# Substitutions in a minibinder against an HxlR-type helix-turn-helix protein

The starting design is a 70-residue helical minibinder that rests its second and third helices against an HTH hxlR-type domain-containing protein from Alphaproteobacteria. All structures here are predictions, and the binding outcomes are computed from their interfaces rather than measured.

Target sequence: MTTPAYQDCPVEDALRILTGKWRLLVLFRLCKGPQRFNALQRSLSPVTQKVLTITLRKLEADGLIWRKSANTIPPEVTYGLTEHGAALEPVLDALGRWRMGEADRSRKHTRKVQR

Starting binder sequence: SEEERRRRILRRRAREIRRLYEEGEISEETYRFLMAIVEVAMEEKLPPKPVEILAEILEEIAEAAAAENQ

Predicted starting complex, target first:
């Protein structure tokens, strides 16, 4: 029985340190529900508009997120997880519990993986 | 079978990530992070399509980290 432990996620902090990790950070944010472009950018500061746009295009092309434009003037664009994107939520949640600070790095996850 | 295919995809990614680390292309911190994701993904029994996409994301992260280390 695994419940999501939603708090300041250690995985998000580690991903901000690792270069080129915006794709996973966007997915983490979208696990909380659909988000507008500007909300994503604010929550992922200091990501630039250019980098976020490229990241979203790639995630959409991979089929992990959907993009929806509202009938407003100007149009509001919203992004959310597809079924394939949502399938990754358990991995992302488990990584948050792992605590990227490596306090338990002696513990190995590969034991009893196959069967 | 789906289980065997998932395991094969993830093991291939793990070997490539390890190779980059052994060649000095990515840091130990990046290596440990990427391998932790692979290990968790093996335990979670994800459908094959999301696993394939996750594997591609991991490769892109590793290549980006390697490029910046150059």
């Amino acid at each position: 029985m695994t419940t999501p432990a939603y708090q300041d996620c250690p995985v998000e902090d580690a991903l901000r340190i690792l270069t080129g990790k915006w794709r996973l950070l966007v997915l983490f944010r979208l696990c909380k529900g659909p988000q507008r472009f500007n909300a994503l950018q604010r929550s992922l500061s200091p990501v630039t508009q250019k980098v976020l746009t490229i990241t979203l295009r790639k995630l959409e092309a991979d089929g992990l997120i959907w993009r929806k434009s509202a009938n407003t003037i100007p149009p509001e664009v919203t992004y959310g997880l597809t079924e394939h994107g949502a399938a990754l939520e358990p991995v992302l949640d488990a990584l948050g519990r792992w605590r990227m600070g490596e306090a338990d790095r002696s513990r190995k996850h590969t034991r009893k993986v196959q069967r | 079978s789906e289980e065997e295919r998932r395991r094969r995809i993830l093991r291939r990614r793990a070997r490539e990530i390890r190779r980059l680390y052994e060649e000095g292309e990515i840091s130990e911190e990046t290596y440990r992070f990427l391998m932790a994701i692979v290990e968790v993904a093996m335990e979670e029994k994800l459908p094959p399509k999301p696993v394939e996409i996750l594997a591609e994301i991991l490769e892109e992260i590793a290549e980006a980290a390697a490029a910046e280390n150059q």

Binder helix 2 and the loop after it lie along target Pro90, Val91, Trp98 and Glu102. Helix 3 runs past target His84, Ala87 and Leu88 toward Lys21, Arg23 and Leu24, and its Glu60 forms salt bridges with target Arg23 and Lys58. Each trial alters the current lead, meaning the best binder design so far, and is compared with it.

## Helix 2, helix 3 and the connecting loop

Trial 1 makes E44K in the binder loop, where Glu44 rests against target Pro90. Predicted binding is improved, and the variant becomes the current lead. Lys44 touches the same proline, so the contacts alone do not explain the gain. A positive charge may be better suited to the neighborhood of target Glu89.

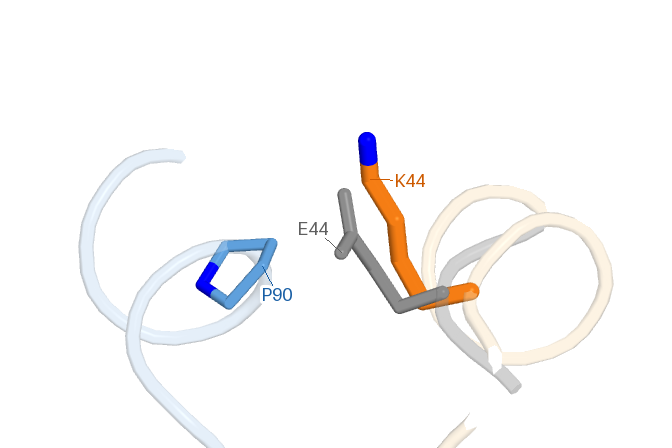
E44K beside target Pro90, with the earlier binder overlaid on the new pose, the old side chain in gray, the new one in orange and target residues in blue. Each close-up shows one of several predicted models, with close polar atoms joined by dashes; the text counts only contacts that most of the models share.

Trial 2 introduces F33M in helix 2, where Phe33 contacts target Trp98 in the current lead. Predicted binding is essentially unchanged, and Phe33 stays. Methionine also lies against Trp98, suggesting that a flexible nonpolar side chain can stand in for the aromatic ring.

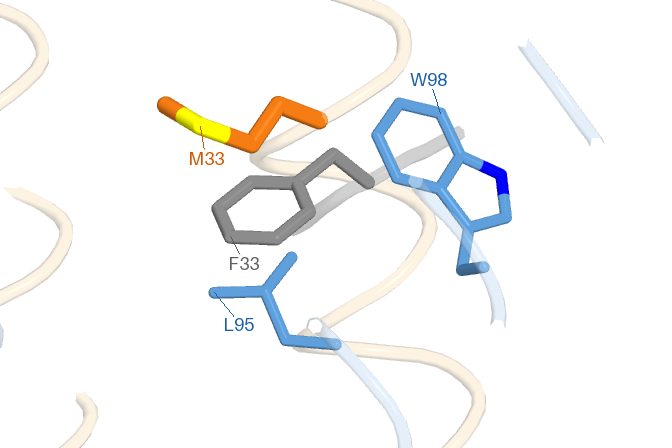
F33M with target Leu95 and Trp98.

Trial 3 combines L54P+E60D in helix 3. Binder Leu54 touches target Leu88, while Glu60 pairs with target Arg23. The variant is a far poorer predicted binder and cannot be placed reliably on the target. Proline probably disrupts the helix, and the shorter aspartate may struggle to reach Arg23, but the trial does not separate these effects.

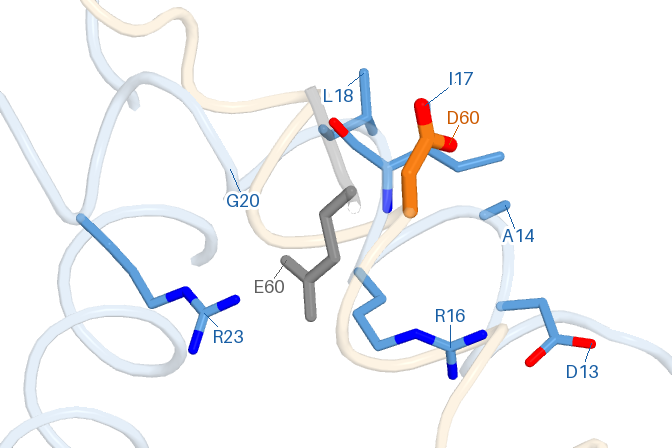
E60D, overlaid on the earlier pose, near target Ile17, Leu18, Gly20 and Arg23.

Trial 4 places A36D in helix 2, at an alanine with no consistent target contact in the current lead. The substitution is predicted to destabilize the complex and is not kept. Asp36 now lies against target Trp98, while binder Ile61 loses its contact with target Lys21. In this design, the carboxylate may be partly shielded from water without gaining a polar partner.

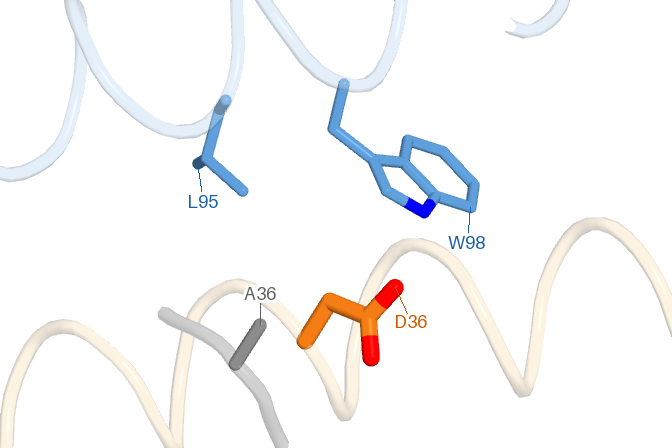
A36D with target Leu95 and Trp98.

Trial 5 makes A41V, at a helix 2 alanine that only grazes target Val91. Predicted affinity is lower, so Ala41 remains. Valine makes equally marginal contact, and the decline comes despite a new salt bridge between binder Glu29 and target Arg99. Its branched side chain may fit poorly here, and it favors a helix less than alanine does.

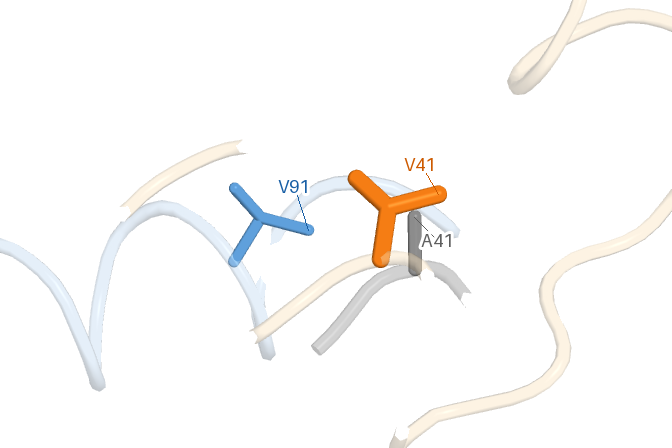
A41V beside target Val91.

Trial 6 tests K44I, replacing the loop lysine that leans on target Pro90. The variant is expected to be a weaker binder and is set aside. Ile44 reaches both Pro90 and Val91 of the target, and binder Leu46 gains a contact with target Leu88 as binder Leu54 loses one. The extra nonpolar contact in the loop may come at the expense of helix 3 packing.

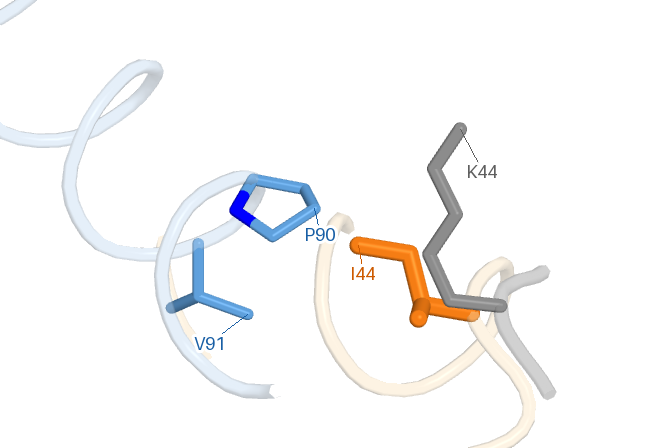
K44I with target Pro90 and Val91.

Trial 7 applies V40F+K44I. Binder Val40 sits against target Val91 and Ala94, and Lys44 against target Pro90. Predicted binding is sharply reduced, and no dependable bound arrangement emerges. Because K44I alone costs less, phenylalanine probably adds to the damage by crowding a space that suits valine, although V40F is not tested by itself.

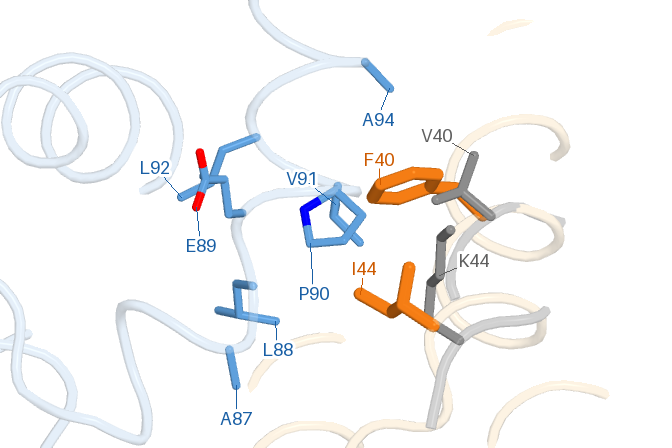
V40F+K44I, overlaid on the earlier pose, near target Leu88, Pro90, Val91 and Ala94.

Trial 8 introduces R13L+I37L. Arg13, in binder helix 1, has no persistent target contact, and Ile37, in helix 2, just brushes target Leu24 and Val91. Predicted affinity is much higher, and both substitutions enter the current lead. Leu37 settles against target Val91 and Ala94, whereas Leu13 still has no regular partner on the target. A better fit of leucine to this nonpolar patch is a plausible cause, but Leu13 could help through the binder's fold, and neither substitution can be credited alone.

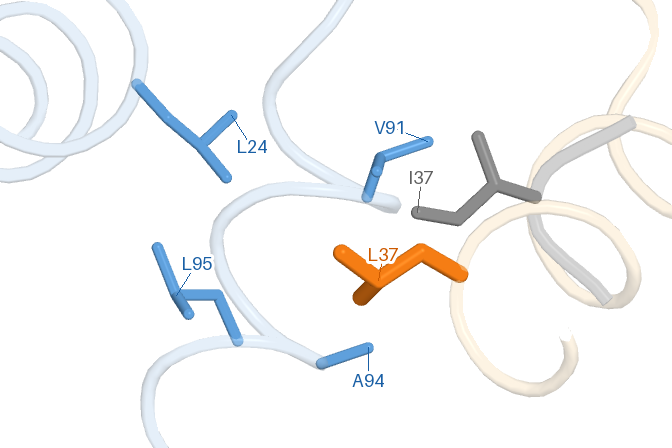
I37L with target Leu24, Val91, Ala94 and Leu95.

## The surfaces around target Leu24, Trp98 and Pro90

Trial 9 makes I57W in helix 3, where Ile57 nestles against target Gly20, Arg23 and Leu24. The substitution is predicted to destabilize the complex severely and is dropped. The binder's position becomes uncertain, most likely because the large indole ring cannot fit where isoleucine does.

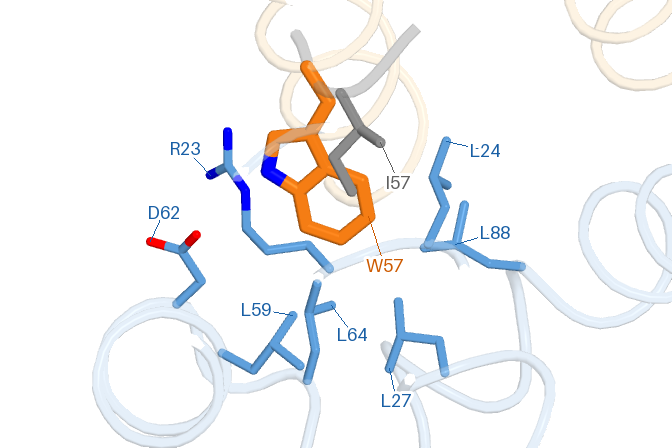
I57W among target residues including Arg23, Leu24, Leu27 and Leu64.

Trial 10 tests R32A, shortening a helix 2 arginine that touches target Trp98. Predicted affinity is about the same, and the current lead keeps Arg32. Alanine still contacts Trp98, which suggests that the long, charged end of arginine contributes little.

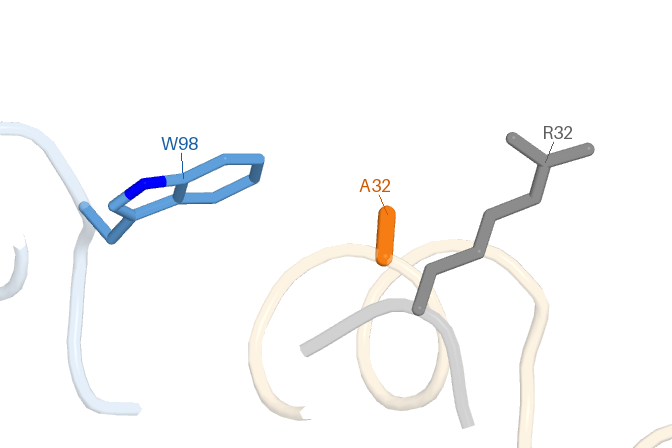
R32A beside target Trp98.

Trial 11 introduces F33R, at a phenylalanine that now lies against target Leu95 and Trp98. The result is a poorer predicted binder, and it is not retained. Arg33 keeps the Trp98 contact, loses Leu95 and comes close to target Arg105. Since methionine is tolerated here, charge repulsion and added polarity are likelier causes than loss of the ring.

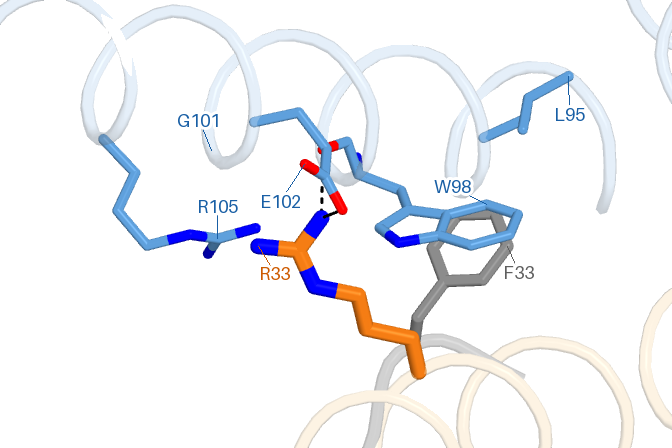
F33R with target Leu95, Trp98, Glu102 and Arg105.

Trial 12 makes K44Y, again at the loop lysine beside target Pro90. Predicted binding is reduced, and Lys44 stays. Tyrosine touches the same proline, so the contacts offer no clear explanation. With lysine favored over glutamate, isoleucine and tyrosine, its flexibility and positive charge may matter more than added nonpolar surface.

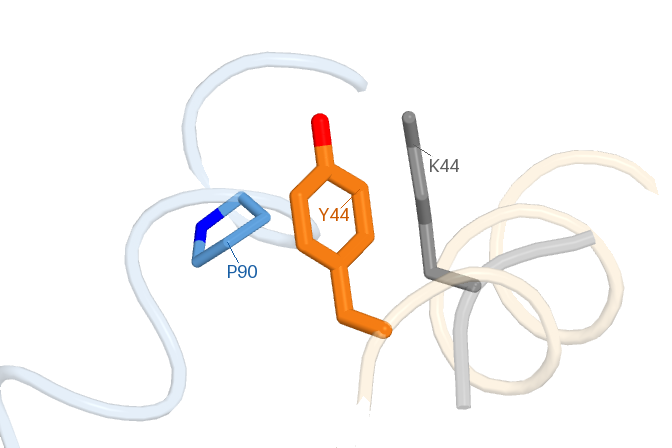
K44Y beside target Pro90.

Trial 13 applies A36D to the current lead, in which Ala36 contacts target Trp98. The substitution is predicted to stabilize the complex and is carried forward. Asp36 forms a hydrogen bond with Trp98, whose indole NH is a natural donor for a carboxylate, although binder Ala64 loses contact with target Ile17. The same substitution lacks this bond and is unfavorable in trial 4. The intervening R13L+I37L may seat helix 2 so that the bond can form, offsetting the cost of bringing a charge into the interface.

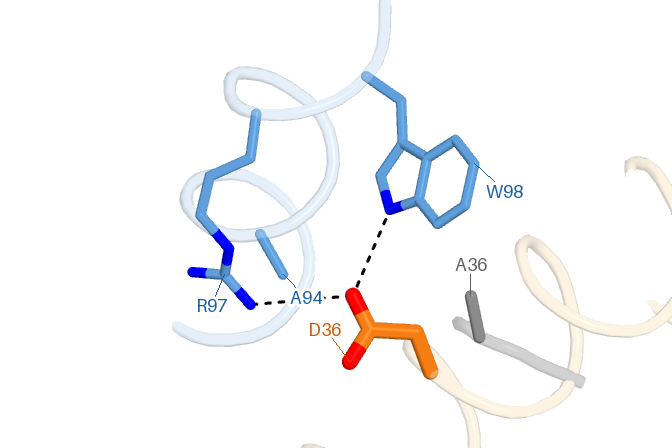
A36D with target Ala94, Arg97 and Trp98.

## Along the target helix from His84, and beside Leu24

Trial 14 tests L54S in helix 3, where Leu54 lies against target Leu88 and Val91. The variant is expected to be a much weaker binder, and its placement on the target is unresolved. Serine is probably too small and polar to cover this patch. Like proline in trial 3, it also removes a residue that supports the helix well.

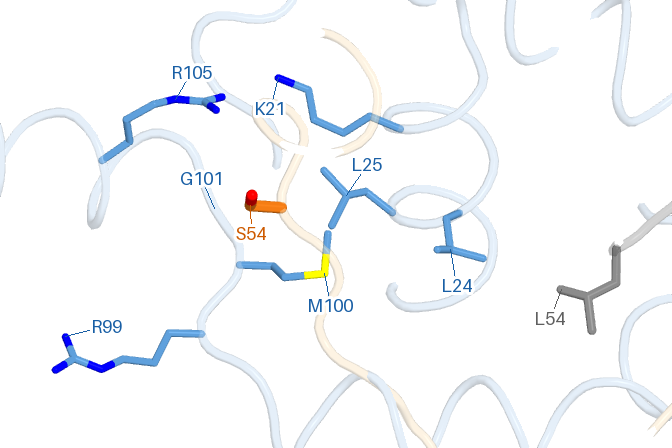
L54S, overlaid on the earlier pose, with target residues including Lys21, Leu24, Leu25 and Met100.

Trial 15 makes L58E, at a helix 3 leucine in only glancing contact with target Leu24. Predicted affinity is far lower, with no trustworthy bound structure to inspect. Leu58 may help hold the binder's helices together, or it may border a nonpolar region that tolerates a charge poorly.

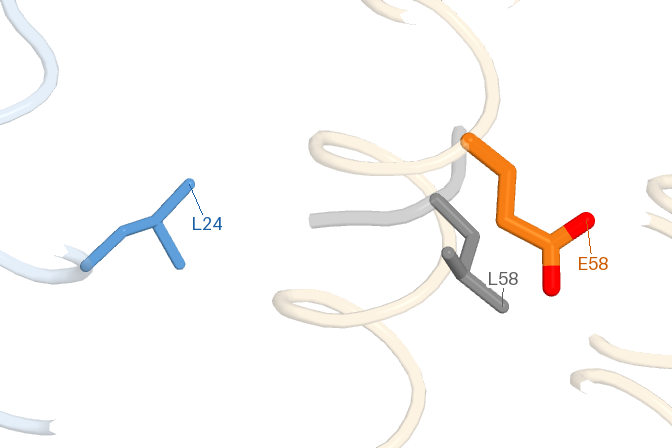
L58E beside target Leu24.

Trial 16 introduces L46Y in the binder loop, where Leu46 rests on target Pro90. Predicted binding is greatly reduced, and the variant has no well-defined position on the target. The longer, rigid tyrosine side chain may distort the loop or crowd the adjoining target helix.

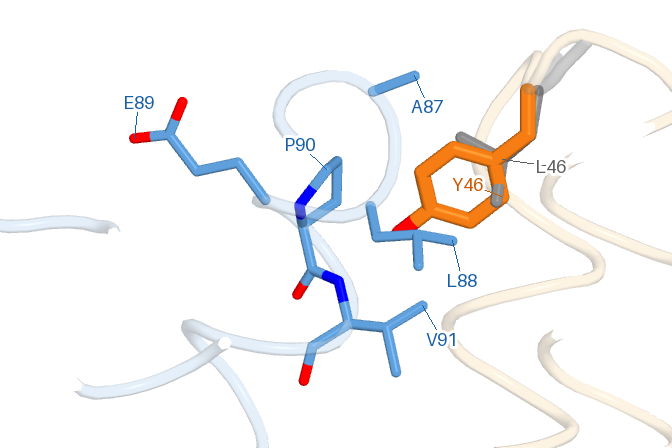
L46Y, overlaid on the earlier pose, with target residues Ala87 through Val91.

Trial 17 places P50Y near the start of helix 3, where Pro50 fits against target His84, Ala87 and Leu88. This is a much poorer predicted binder, whose contacts cannot be assigned with confidence. Proline is compact and well suited to the first turn of a helix, so it probably allows a close approach that tyrosine prevents.

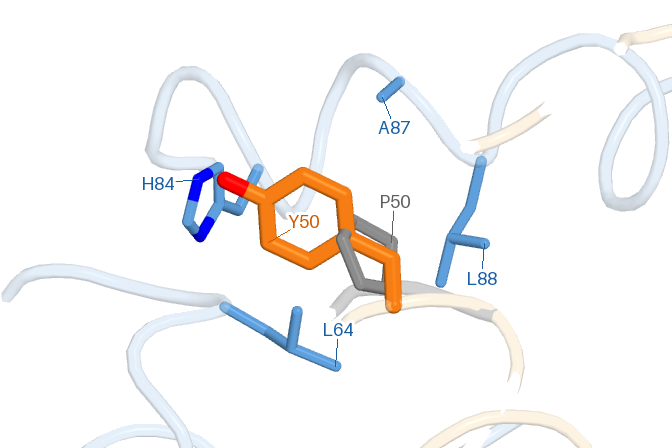
P50Y, overlaid on the earlier pose, with target Leu64, His84, Ala87 and Leu88.

Trial 18 makes A41G, at the helix 2 alanine on the fringe of target Val91. The substitution is predicted to destabilize the complex strongly and is discarded. Gly41 has similarly faint contact, so the cause is not evident at the interface. Both glycine and valine are poorer helix formers than alanine, which points to a role for Ala41 in maintaining the binder's shape.

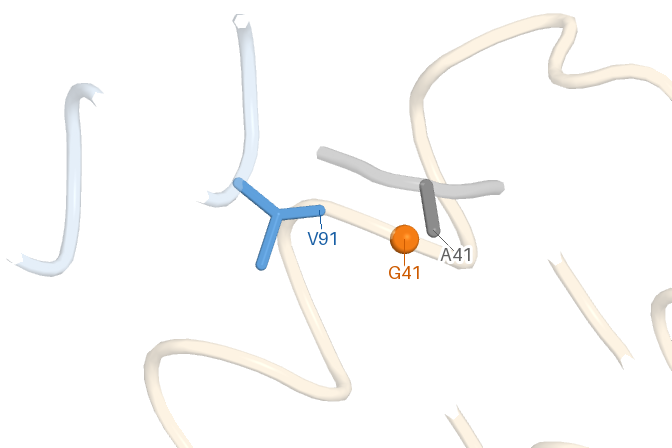
A41G beside target Val91.

Trial 19 applies F33M to the current lead, where Phe33 touches target Leu95 and Trp98. Predicted binding is about the same, and Phe33 is retained. Met33 keeps only the Trp98 contact, while binder Glu29 gains a salt bridge with target Arg105. These changes may offset each other, or both may matter little.

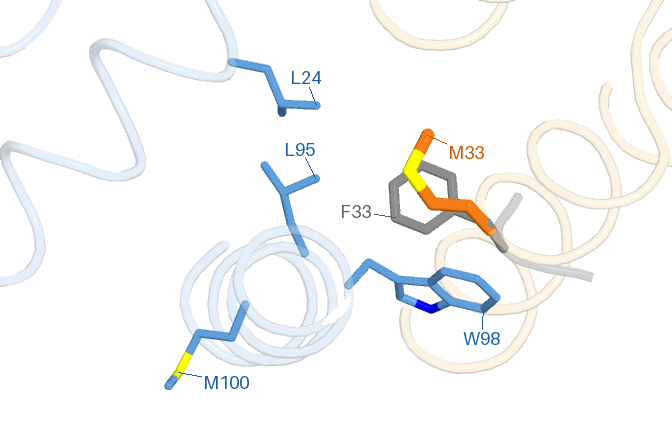
F33M with target Leu24, Leu95, Trp98 and Met100.

## The interface as a whole

The best design is the one from trial 13, carrying R13L+A36D+I37L+E44K. It is expected to be a far stronger binder than the starting design, and its interface is predicted with confidence.

Final binder sequence: SEEERRRRILRRLAREIRRLYEEGEISEETYRFLMDLVEVAMEKKLPPKPVEILAEILEEIAEAAAAENQ

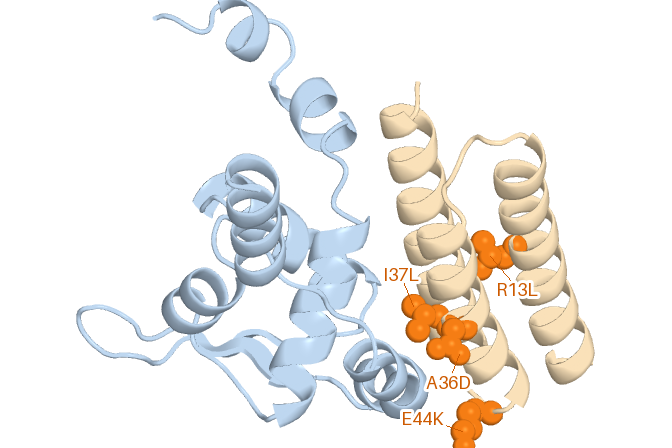
The final complex, with the target in pale blue, the binder in pale orange and side chains that differ from the start as orange spheres.

The predictions favor a closely fitted nonpolar face built from modestly sized side chains. Binder Leu37, Val40, Leu46, Pro50 and Leu54 cover the target helix from His84 to Ala94, while Ile57 and Ile61 meet the region around target Gly20 and Leu24. Binder position 33 accepts phenylalanine or methionine against target Trp98, and position 32 accepts arginine or alanine.

Around this face, the favored polar residues are lysine at binder position 44 and aspartate at 36, the latter only in the design containing Leu13 and Leu37, where it hydrogen-bonds to target Trp98. Binder Glu60 pairs with target Arg23 and bonds to the backbone of Thr19 and Gly20, although its contribution is never isolated.

The predictions disfavor large aromatic residues at binder positions 46, 50 and 57, and probably 40, as well as serine at 54, glutamate at 58 and arginine at 33. They also favor keeping Ala41 and Leu58, which hardly reach the target but may hold the binding helices in shape.